Student: A tryptophan follows a short methionine-glycine loop at this site on the target, a flavin oxidoreductase from Bacillales. The binder is a nanobody, and both chains are numbered sequentially.

Target: MVDDKSFRDVLGRWVTGVAVITTVWKDQVHGMTDNAVMSVSLKPPLILISIDEKASMLAKVRAANNFAVSILSSEQKALSQHFAGQRQSKETVDFDGFMGWPVIKNALAYIACKVHDARQAGDHVLFLGEVEHLWARSGRPLIFYQGRYHALQDMEDKK

Starting nanobody: QVKLEESGGGLVQAGGSLRLSCAASERISGPLAMAWFRQAPGAEREFVAVIMLLTGNTYYADSVKGRFTISRDNAKVTVYLQMNNLKREDTAVYFCAVSTKVTRSRDPNKYSYWGQGTQVTVSS

How do they meet?

Tutor: The tryptophan is the target's W101. The binder's L54, in CDR2, lies against it, while CDR1 runs along target residues D96 to G100 and CDR3 reaches the target's V24, D27 and V29. All structures and effects here come from comparing predicted interfaces, and nothing is measured. Each mutant is judged against the template, the best design so far.

Student: What does L54->W do?

Tutor: It scores far below the template. The leucine nestles among the target's T23, V24, N66, W101 and P102, but with tryptophan the nanobody cannot be placed reliably. The indole is probably too bulky for that space.

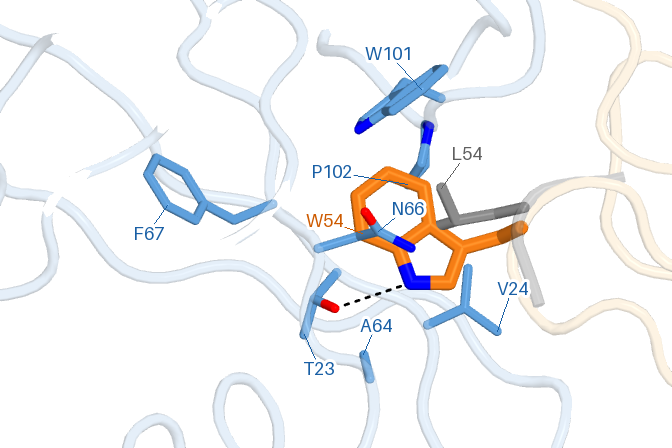
L54->W beside target V24, N66, W101 and P102, with the old side chain gray, the new one orange and target residues blue. In every panel, a dashed line is a polar contact in that particular model; the discussion ignores those that don't recur across predictions.

Student: And G30->H, in CDR1?

Tutor: Computed binding drops sharply. G30 makes a main-chain hydrogen bond with the target's G97, and the mutant has no dependable binding mode. Glycine may allow a close approach or a backbone shape that histidine hinders.

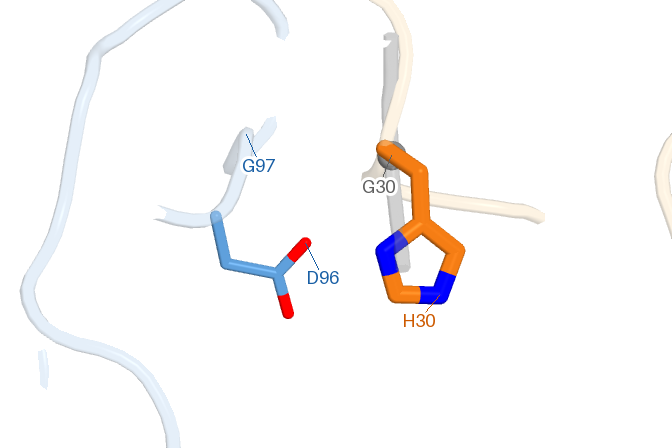
G30->H near target D96 and G97.

Student: What about T58->A, in CDR2?

Tutor: That is predicted to improve binding, and it enters the template. Neither residue keeps contact with the target, though the binder's L53 now rests on target G100. The loop may settle differently, but the contacts give no direct explanation.

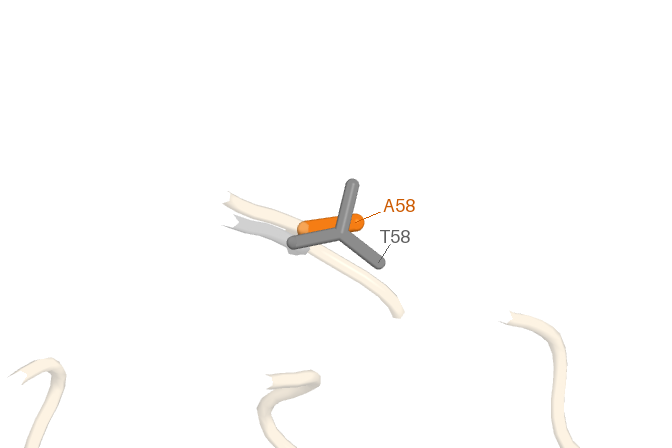
T58->A, with no target residue near enough to be drawn.

Student: How does R104->S fare in CDR3?

Tutor: It scores below the template. The arginine forms a salt bridge with the target's D27, and the short, neutral serine makes no lasting contact. Losing that charge pair is the likely cost.

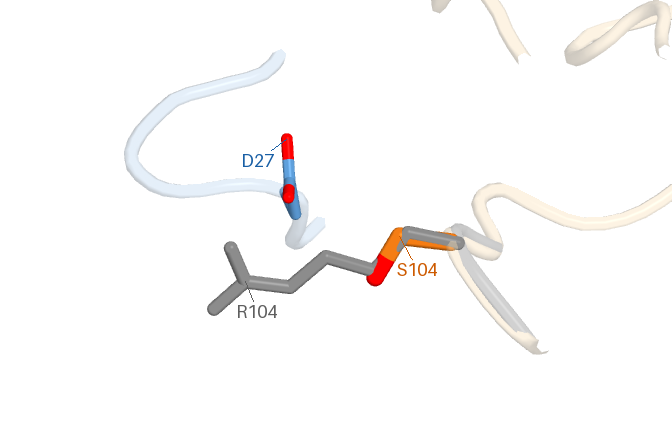
R104->S next to target D27.

Student: Suppose we combine G30->Y + L32->T.

Tutor: The pair is predicted to impair binding severely, leaving no trustworthy placement. In the template, G30 bonds to target G97 and L32 covers target G97, G100, W101 and P102. Another ring at position 30 could be enough to explain it, so the threonine's share is unknown.

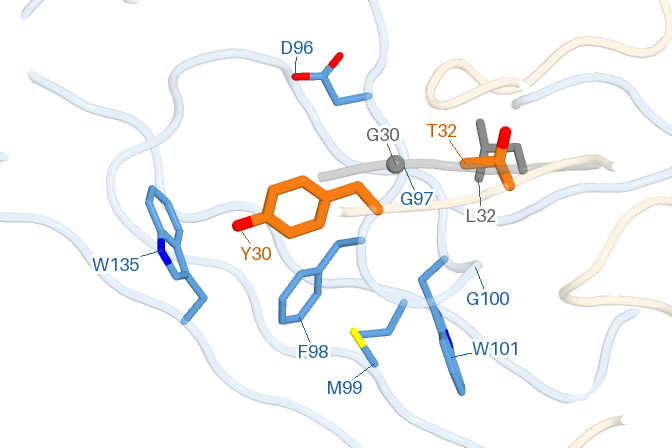
G30->Y + L32->T along target D96 to W101.

Student: What happens with L54->M?

Tutor: Computed binding goes up, and the template takes the methionine. It keeps the leucine's packing partners, while a backbone hydrogen bond to target N66 gives way to one with the main chain of target G100. A flexible, unbranched side chain may let the loop seat better. The gain comes even though the binder's T55 leaves target V24 and Y59 loses its hydrogen bond to target D27.

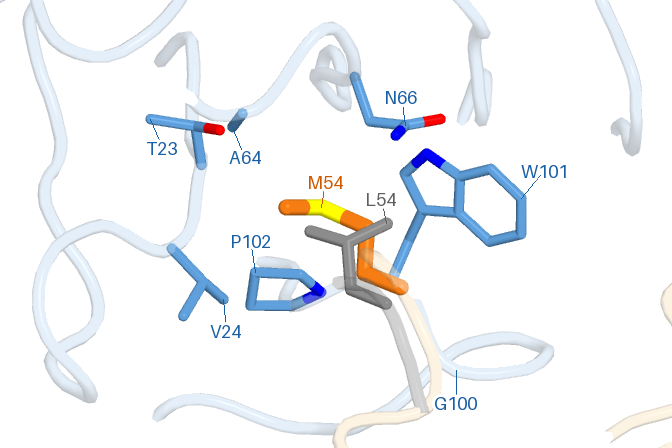
L54->M among target V24, N66, G100, W101 and P102.

Student: And R27->F + G30->K + Y59->F?

Tutor: This mutant scores below the template. K30 keeps a backbone hydrogen bond to target D96 and leans on G97, but the main-chain bond with G97 is gone. The binder's R27 and Y59 only graze the target, and neither phenylalanine holds a contact. Against target M99, the binder's N74 takes over from V77. I suspect position 30, though the swaps cannot be separated.

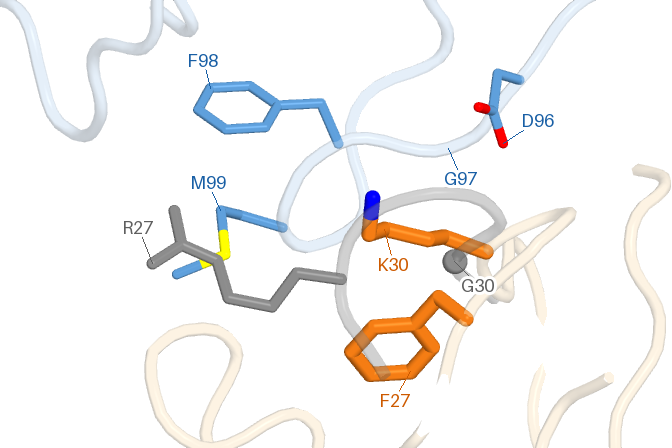
G30->K and R27->F beside target D96, G97, F98 and M99.

Student: What comes of M52->I + N57->K?

Tutor: Together they are predicted to improve binding, and both are carried forward. The old residues make no stable contact, whereas I52 brushes target V24 and D27, and K57 brushes D27. The binder's M54 also reaches target F67, T55 returns to V24, and Y59 regains its hydrogen bond to D27. CDR2 seems to fit better as a whole, but neither swap can claim that alone.

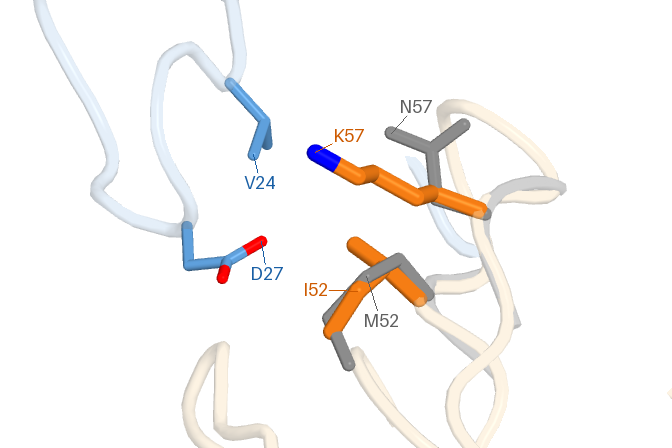
M52->I + N57->K near target V24 and D27.

Student: What if we go back with M54->L?

Tutor: Computed binding goes down. Leucine still touches the target's V24, N66 and W101, and packs against G100, but loses T23, F67, P102 and the backbone hydrogen bonds to N66 and G100. Methionine has now outscored leucine in two settings, plausibly because it fits without pushing the backbone away.

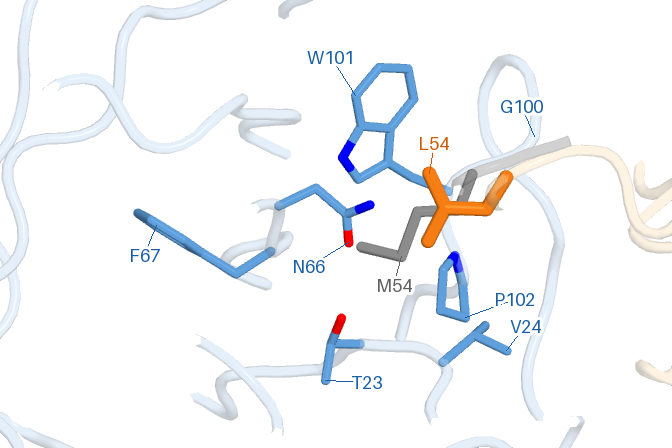
M54->L among target V24, N66, F67, G100, W101 and P102.

Student: How about M54->V + T55->S + T100->K?

Tutor: It scores above the template and replaces it. Valine reaches less far than methionine, yet keeps the target's V24, N66, W101 and P102 and the main-chain bond with G100. S55 gives up the threonine's packing on V24 and just skims N66. In CDR3, T100 only grazes target F95, whereas K100 forms a salt bridge with target D96. That charge pair is an appealing explanation, but no mutant isolates it.

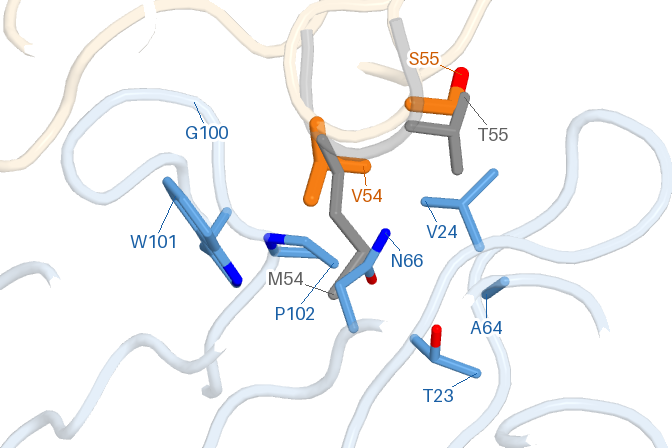
M54->V and T55->S near target V24, N66, G100, W101 and P102.

Student: Does L53->V change anything?

Tutor: The score is about level, so the template keeps leucine. Either side chain rests on target G100. The salt bridge from the binder's K100 to target D96 disappears while V54 gains packing on G100, so that bridge may be helpful without being essential.

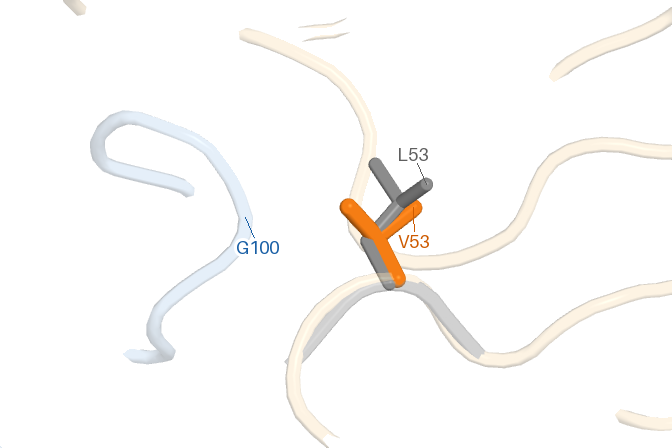
L53->V beside target G100.

Student: What of I52->M + V54->K + Y59->F?

Tutor: Computed binding falls a long way. K54 stays against target N66, W101 and P102 but loses V24 and the main-chain bond with G100. M52 lacks the isoleucine's contact with target D27, and F59 has no hydroxyl to hydrogen-bond to it. A charge in the largely nonpolar hollow at position 54 is probably costly, though the weaker hold on D27 may contribute.

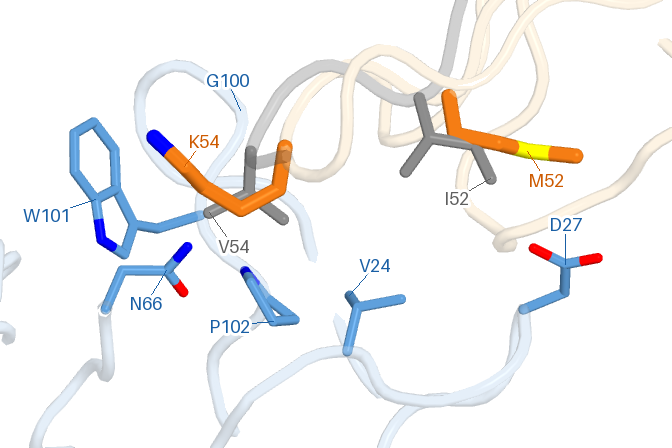
V54->K and I52->M with target V24, D27, N66, W101 and P102.

Student: And I28->K, in CDR1?

Tutor: Predicted binding is essentially unchanged, and I28 stays. Both residues lie against the target's F98 and W135, and the binder's N74 picks up target W101. Lysine's hydrocarbon stem can presumably cover those rings while its charge stays in water.

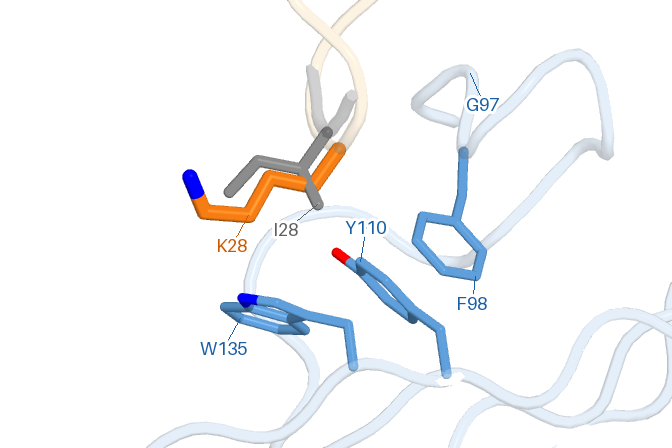
I28->K against target F98 and W135.

Student: Where does G30->D + L32->F + V54->I land?

Tutor: Far below the template, with no credible arrangement of the complex. The swaps disturb G30's bond to target G97, L32's seat on target D96, G97, G100 and P102, and V54's place by W101. Crowding is plausible, as is repulsion between the new aspartate and target D96, but the blame cannot be divided.

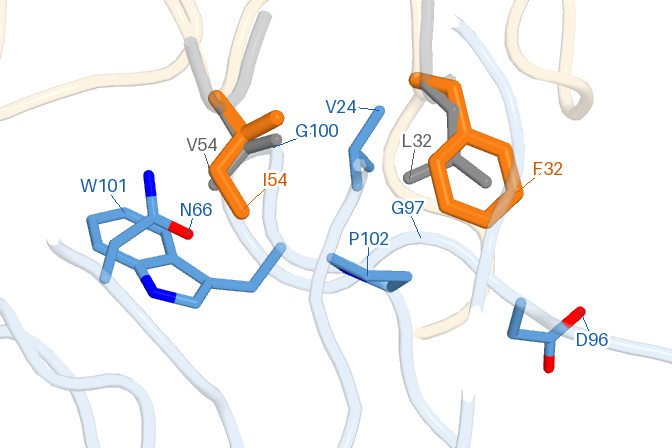
V54->I and L32->F near target D96, G97, G100, W101 and P102.

Student: What does K57->G do?

Tutor: Computed binding holds about steady, and the template is unchanged. The lysine's light touch on target D27 goes, along with I52's packing and Y59's hydrogen bond there. So K57 seems to contribute little in this template, and those CDR2 contacts look dispensable.

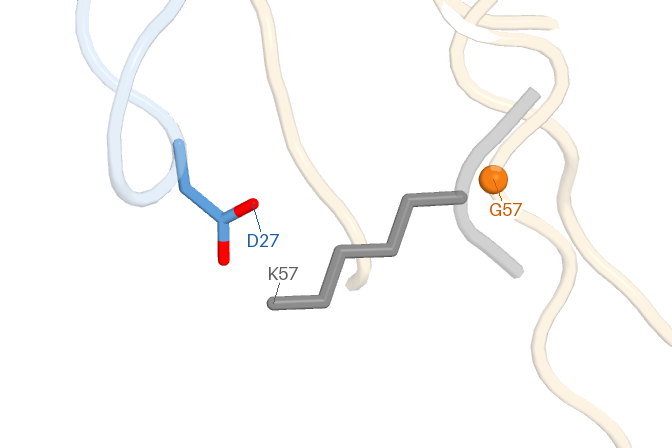
K57->G near target D27.

Student: And S29->Q?

Tutor: It scores roughly the same, so serine remains. Glutamine trades the serine's hydrogen bond to target D96 for packing against it, and the main-chain bond with target G97 persists. The backbone may matter more here than the side chain.

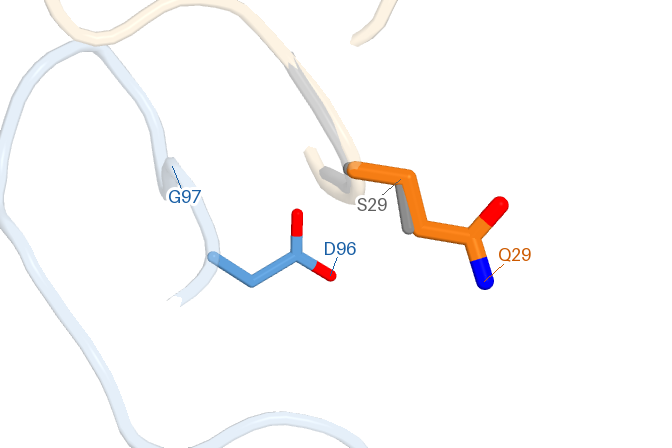
S29->Q beside target D96 and G97.

Student: What about L32->E + I52->V + V54->A?

Tutor: That is predicted to impair binding greatly, and no reliable complex emerges. Glutamate puts a negative charge where leucine packs beside target D96 and P102. The other swaps trim side chains that touch target D27 and W101. Repulsion and lost nonpolar contact could both be at work.

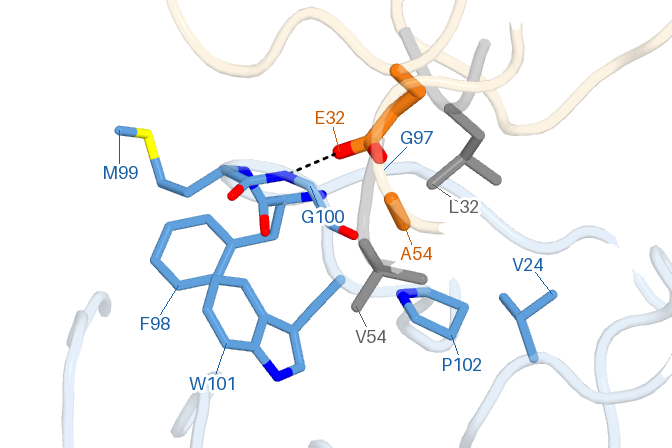
V54->A and L32->E near target V24, G97, G100, W101 and P102.

Student: And V54->L + R104->P + R106->S?

Tutor: Computed binding barely moves, and the template stands. L54 keeps target V24, N66 and W101 but loses P102 and the main-chain bond with G100. P104 packs against target D27 in place of the salt bridge, and position 106 makes no lasting contact either way. The binder's V102 gains target Q28, and T103 hydrogen-bonds to the backbone of D27. These new CDR3 contacts may offset the losses.

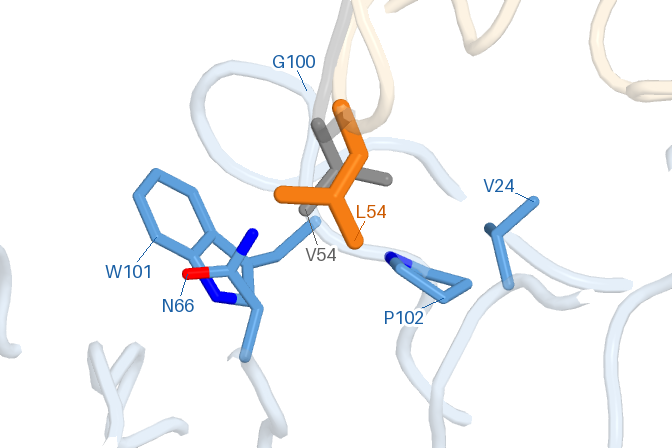
V54->L among target V24, N66, G100, W101 and P102.

Student: Which design comes out best overall?

Tutor: The one carrying M52->I + L54->V + T55->S + N57->K + T58->A + T100->K. It scores far above the starting nanobody, and its interface is predicted with confidence.

Final nanobody: QVKLEESGGGLVQAGGSLRLSCAASERISGPLAMAWFRQAPGAEREFVAVIILVSGKAYYADSVKGRFTISRDNAKVTVYLQMNNLKREDTAVYFCAVSKKVTRSRDPNKYSYWGQGTQVTVSS

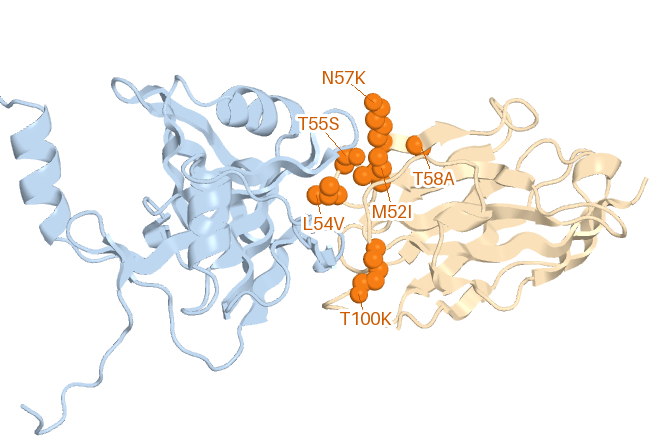
The whole final complex, with the target pale blue, the binder pale orange and side chains that differ from the start as orange spheres.

Student: So what does this target want from a binder?

Tutor: The predictions favor a close backbone fit along its D96 to G100 stretch, with the binder's S29 and G30 bonding to G97 and position 54 to G100. Keep glycine at 30, since every mutant that replaces it scores lower. Leucine at 32 is the safe choice, although its replacements appear only alongside other swaps.

At 54, they favor a modest nonpolar side chain against the target's V24, N66, W101 and P102: methionine, or valine in the company of S55 and K100. Avoid tryptophan there, and be wary of lysine.

The target's acidic residues suit positive partners, R104 for D27 and, less certainly, K100 for D96. Serine at 104 scores lower, while proline is tolerated in a combination that brings other CDR3 contacts. The binder's I28, V77 and V102 add packing on target F98 and W135, on M99, and on V24 and V29, respectively. Alanine is favored over threonine at 58, away from the interface, and positions 28, 29, 53 and 57 each accept a swap with little predicted effect.